User: How does a nanobody grip a mostly helical surface where small side chains offer little to hold, flanked by methionines, tyrosines and polar groups? The target is profilin-1 from Caenorhabditis elegans.

Target sequence: MSGWNAYIDTMTAAAPSIKRCAIVGAADGSVWARTEADNVFKASEEELKTFVALFNDVTQVPAKGADIEGVHYVVPRTEESLIFGKKENTGFFAVKTKSAVLIAVYEGPNEVAAQVRKAVESMQTYLNNAGY

Starting nanobody: EVQLVESGGGVVQPGGSLRLSCAASGFIFSKISMYWYRQAAGIERELIASIRRNGSTKYVDSVKGRFTISRDNSENTMYLQMNSLRAEDTGLYYCAKRLLDLDDIPDTVENMDYWGQGTLVTVSS

Predicted structure:
Amino acid sequence: MSGWNAYIDTMTAAAPSIKRCAIVGAADGSVWARTEADNVFKASEEELKTFVALFNDVTQVPAKGADIEGVHYVVPRTEESLIFGKKENTGFFAVKTKSAVLIAVYEGPNEVAAQVRKAVESMQTYLNNAGY
Amino acid sequence: EVQLVESGGGVVQPGGSLRLSCAASGFIFSKISMYWYRQAAGIERELIASIRRNGSTKYVDSVKGRFTISRDNSENTMYLQMNSLRAEDTGLYYCAKRLLDLDDIPDTVENMDYWGQGTLVTVSS
Repeated sequence: MSGWNAYIDTMTAAAPSIKRCAIVGAADGSVWARTEADNVFKASEEELKTFVALFNDVTQVPAKGADIEGVHYVVPRTEESLIFGKKENTGFFAVKTKSAVLIAVYEGPNEVAAQVRKAVESMQTYLNNAGY
Repeated sequence: EVQLVESGGGVVQPGGSLRLSCAASGFIFSKISMYWYRQAAGIERELIASIRRNGSTKYVDSVKGRFTISRDNSENTMYLQMNSLRAEDTGLYYCAKRLLDLDDIPDTVENMDYWGQGTLVTVSS
């Protein structure tokens, strides 16, 4: 098990509404760490490869949405290194670093999304500064 | 929403004791390191004590042996027991935390993301 699990724990501690999250390789979607046990982040290798490729041109994503864990999300907006997806009372934030994509799936109304985004973006900044 | 609320400040004579509390909400308290800072009039906030999520503690030299930081994870509360108080201990006392509890980031004022409003401690005869 890599040392990457500590970052998963750090994000979930910071934002309790995060139910599942993962750190995956930006090039191929390979899983570096994920939530385990009762809150397993379940996404296929093929799904993750497709998902991380969305960051090659985030401007195309709102038109088609995004799939993660077999769930289709509407993507109301993107930014250069961020994708926000929504489905009913759930959503995700995904951010790209130099080497990785961080994915956090949360539950709750839109009011909690800001806390999730803040935690994920703070980790994005940290990992970028550390060279990842 | 993160909230940190200090209490327990007051006026005390030199040699006296006070116990400060920091009530926390909006995050998983047991998994986050917590910090006490103080600010005397006209100077910068200084870190005086920290307690890691695993319970380990650190103190600035000027308070070692006099102050004890502790936490009660069941009450989401951190404490600072201050004994043998001196005039130089006068100031505003703040609890603080970082958004992400990352061990290789220095414990400086700039790296604290959340602060309480402070509780005033006055040590005077």

Expert: It has to cover nonpolar surface while leaving polar groups a partner or access to water. Initially, binder CDR1 lies against target Ala13, while CDR3 reaches target Tyr7, Thr10, Met123 and Tyr126. Numbering is sequential along each chain, not by an antibody scheme. All structures and outcomes here are computed predictions, untested by experiment.

User: Binder Phe27 only grazes target Ala13, Ala14 and Pro16. Is predicted binding stronger or weaker with F27V?

Expert: Neither; about equal. Valine finds no lasting contact, and binder Gly26 and Ile28 lose backbone hydrogen bonds, so the contacts don't explain the tie. The starting design remains the incumbent, the best so far.

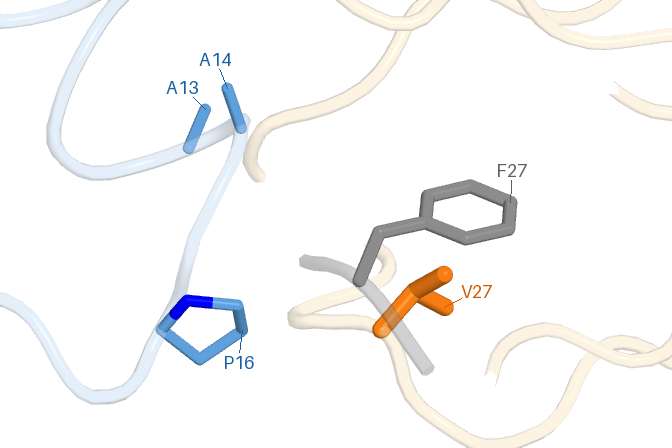
F27V beside target Ala13, Ala14 and Pro16, with the old side chain gray, the new one orange and target residues blue. These views use one predicted model apiece and draw its polar contacts as dashes; the text goes by what most predictions agree on, which may be fewer bonds.

User: Binder Leu100 touches target Thr10, Ser122 and Met123, while binder Leu102 touches target Tyr7, Thr10 and Tyr126. Is L100F+L102F predicted to be favourable or unfavourable?

Expert: Neither; it looks neutral, and the incumbent stays. Binder Phe100 adds target Met11, Ala14 and Ala119, while binder Phe102 trades target Thr10 for Met123. Contacts lost in CDR1 may offset the gains.

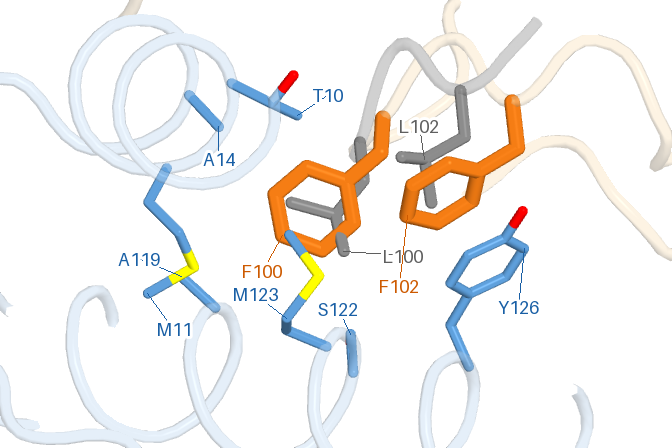
L100F+L102F with target Thr10, Met11, Ala14, Ala119, Ser122, Met123 and Tyr126.

User: In CDR1, binder Ile32 rests against target Ala13. Is the I32F mutant an upgrade or a downgrade?

Expert: A predicted upgrade, and it becomes the incumbent. Phenylalanine covers target Ala13 and Ala14, plausibly because their small methyl groups let a flat ring lie close. Binder Asp101 also gains a backbone hydrogen bond to target Thr10.

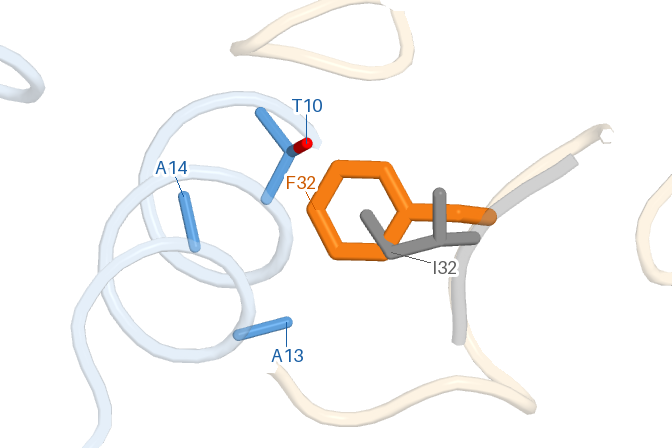
I32F with target Thr10, Ala13 and Ala14.

User: Binder Leu102 now touches target Tyr7 and Tyr126. Does L102I strengthen binding?

Expert: No, predicted binding stays about the same, so leucine remains. Isoleucine exchanges target Tyr7 for Met123, probably an even trade between equally sized hydrophobic side chains.

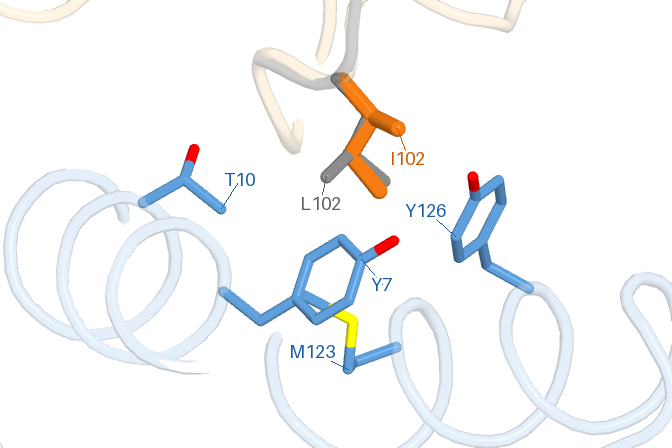
L102I with target Tyr7, Thr10, Met123 and Tyr126.

User: Binder Asp103, in CDR3, has no stable target contact. What is the expected outcome of D103P?

Expert: Likely comparable to the incumbent, which stays. Proline touches target Met1 and makes a backbone hydrogen bond to target Tyr126, but binder Asp104 lets go of that tyrosine. The changes may cancel.

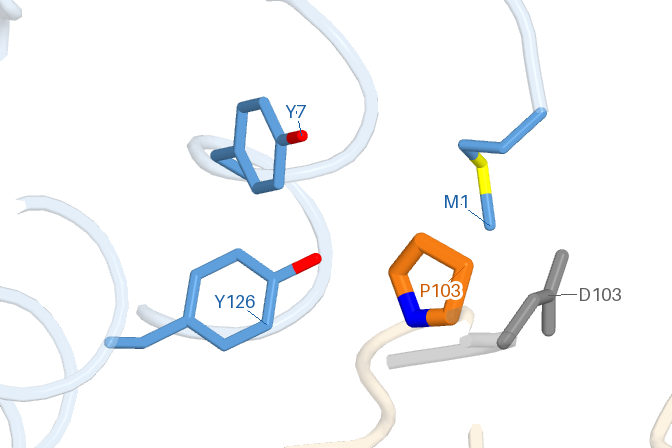
D103P with target Met1, Tyr7 and Tyr126.

User: Binder Arg52, in CDR2, lacks a lasting contact, while binder Leu100 touches target Thr10, Met11, Ser122 and Met123. Is binding stronger or weaker with R52K+L100F?

Expert: Slightly stronger in the prediction, and both mutations carry forward. Binder Lys52 has no regular partner either, while the phenylalanine adds target Ala14 and Ala119. Filling space between the helices is a plausible reason, though neither mutation is tested alone.

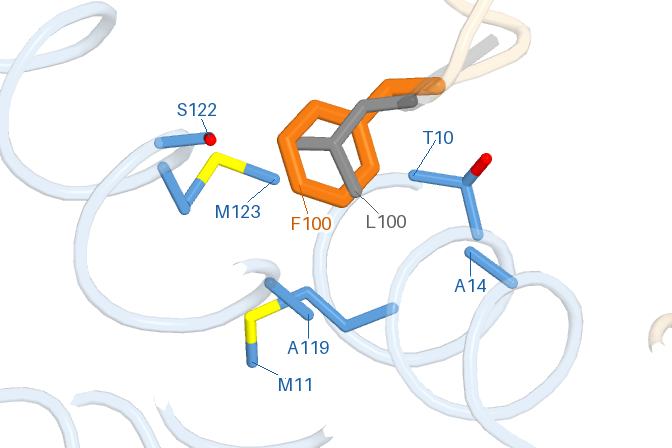
L100F with target Thr10, Met11, Ala14, Ala119, Ser122 and Met123.

User: Binder Lys31 touches target Ala13, and binder Phe32 covers target Ala13 and Ala14. Is K31I+F32Y favourable or unfavourable?

Expert: Predicted to be very unfavourable, so both are dropped. The mutant cannot be placed reliably on the target, leaving no contacts to interpret. Burying a hydroxyl against alanines could be costly, as could replacing flexible lysine with branched isoleucine, but their effects cannot be separated.

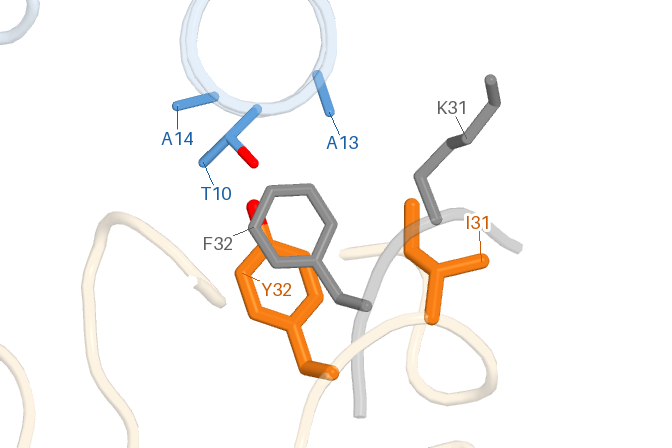
K31I+F32Y with target Thr10, Ala13 and Ala14.

User: Binder Asp103 still has no settled partner. On the present incumbent, is D103P an upgrade or a downgrade?

Expert: Neither; a predicted sideways move, and it is not kept. This time proline makes no lasting contact, suggesting that this position contributes little.

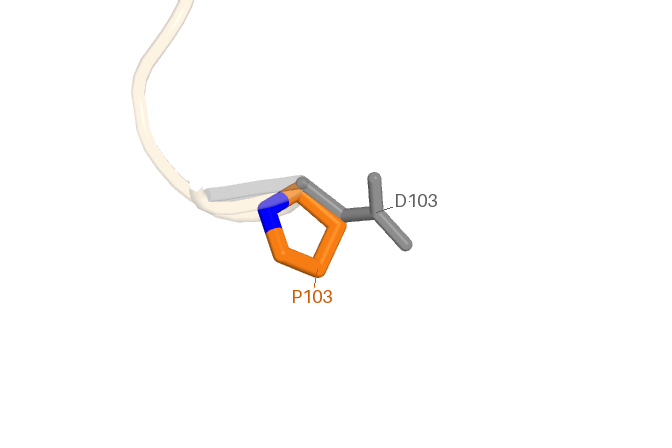
D103P, with no target residue near enough to draw.

User: Binder Asp101, in CDR3, has a backbone hydrogen bond to target Thr10. Does D101Q strengthen binding?

Expert: No, predicted binding gets weaker, and aspartate stays. Glutamine keeps that bond, while elsewhere a hydrogen bond to target Lys118 disappears and one to target Gln115 appears. The contacts give no clear explanation; aspartate's charge or influence on loop shape may matter.

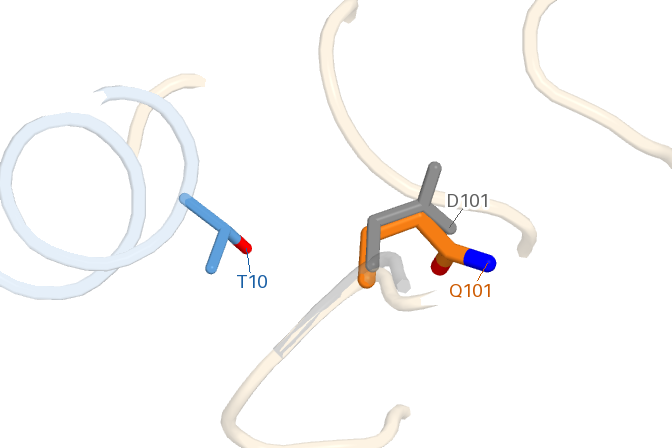
D101Q with target Thr10.

User: Further along CDR3, binder Asp104 hydrogen-bonds to target Tyr126. What is expected of D104Y?

Expert: Binding is likely impaired relative to the incumbent, which stays. The new tyrosine instead leans on target Tyr7 and hydrogen-bonds to it, and binder Leu102 loses target Tyr126. A bulky ring may shift a loop better suited by a short, charged residue.

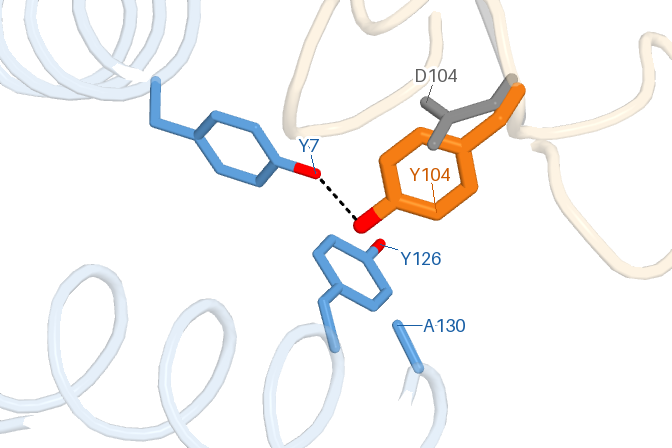
D104Y with target Tyr7, Tyr126 and Ala130.

User: Binder Asp104 bonds to target Tyr126, and binder Ile105 rests against it. Is binding stronger or weaker with D104F+I105V?

Expert: Weaker, as modelled, so neither is kept. Phenylalanine touches target Tyr7 and Ala130 without the old hydrogen bond, and the shorter valine loses its contact. This fits a ring being unsuitable at binder position 104, though I105V may contribute.

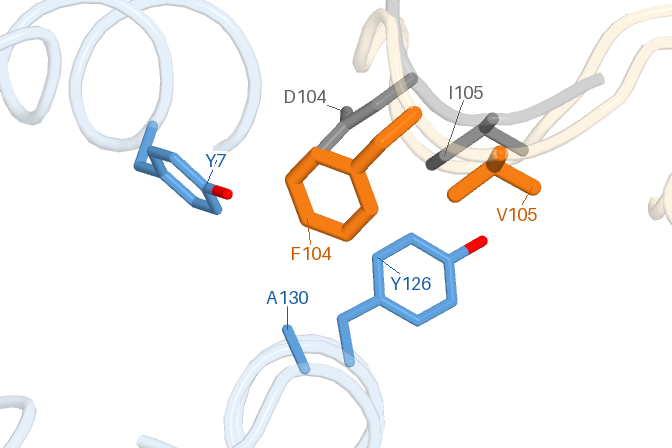
D104F+I105V with target Tyr7, Tyr126 and Ala130.

User: Binder Leu102 currently touches target Ala6, Tyr7, Thr10 and Tyr126. Is L102W favourable or unfavourable?

Expert: Favourable in the prediction, making this mutant the incumbent. Tryptophan contacts target Tyr7, Met123 and Tyr126. It has fewer partners, but its broad ring may cover the tyrosines and methionine more fully than leucine, isoleucine or phenylalanine can.

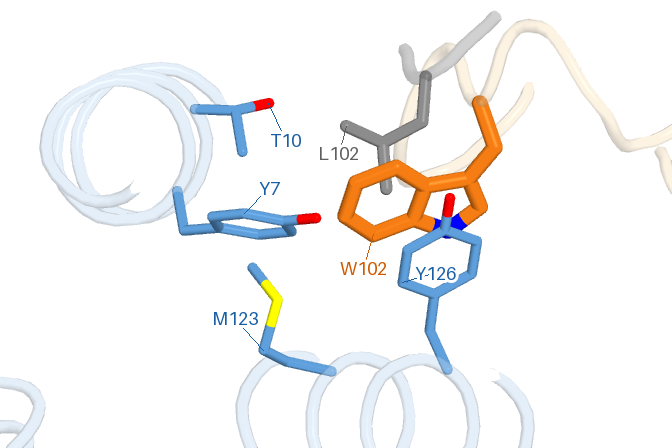
L102W with target Tyr7, Thr10, Met123 and Tyr126, the old binder superimposed on the new pose.

User: Binder Gly26, in CDR1, just brushes target Ala14 and Pro16. Is G26M an upgrade or a downgrade?

Expert: Neither; computed binding is similar, and glycine stays. Methionine makes a backbone hydrogen bond to target Gln115, and binder Glu1 gains a salt bridge to target Lys118. Competition from water may limit what these polar contacts add.

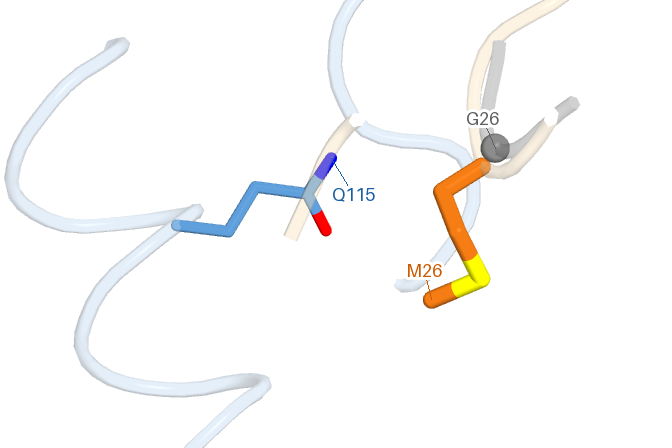
G26M with target Gln115.

User: Binder Ile28 touches target Ala13, and their backbones share a hydrogen bond. Does I28W strengthen binding?

Expert: No, binding is predicted to weaken, so isoleucine stays. Tryptophan keeps both interactions and reaches target Pro16, but binder Phe27 loses target Ala14. The extra bulk may disturb how CDR1 sits.

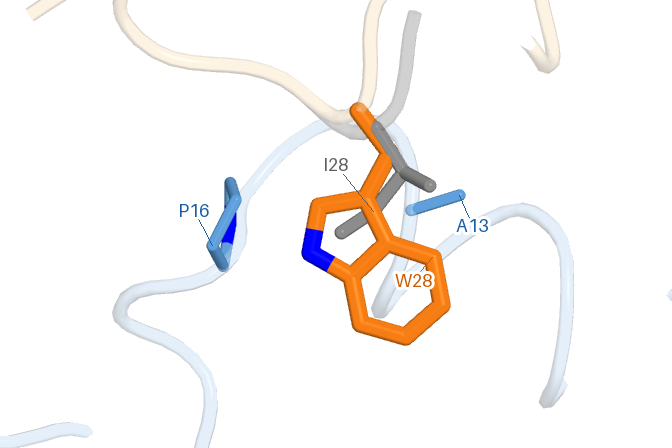
I28W with target Ala13 and Pro16.

User: Which design comes out best overall?

Expert: The I32F+R52K+L100F+L102W mutant, predicted to bind far better than the start, with a confidently modelled interface.

Final sequence: EVQLVESGGGVVQPGGSLRLSCAASGFIFSKFSMYWYRQAAGIERELIASIKRNGSTKYVDSVKGRFTISRDNSENTMYLQMNSLRAEDTGLYYCAKRLFDWDDIPDTVENMDYWGQGTLVTVSS

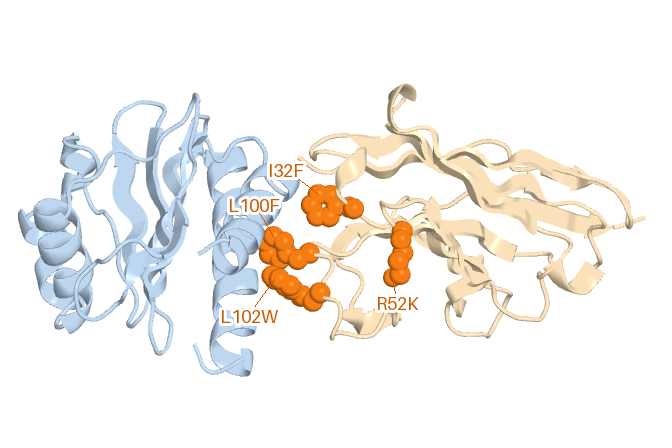
The final complex, with the target pale blue, the binder pale orange and side chains that differ from the start as orange spheres.

User: What does this target want from a binder?

Expert: The predictions favour aromatic side chains at three binder positions: Phe32 over target Ala13 and Ala14, Trp102 against target Tyr7, Met123 and Tyr126, and, less certainly, Phe100 between the helices bearing target Met11 and Met123. Around these, they favour keeping binder Ile28, whose backbone bonds to target Ala13, and the short acidic binder residues Asp101 and Asp104, the latter bonding to target Tyr126.

They disfavour tryptophan at binder position 28, glutamine at 101, aromatic rings at 104 and especially the K31I+F32Y combination. Extra bulk appears useful where it fits the central nonpolar surface, while added contacts around the edge bring no predicted gain.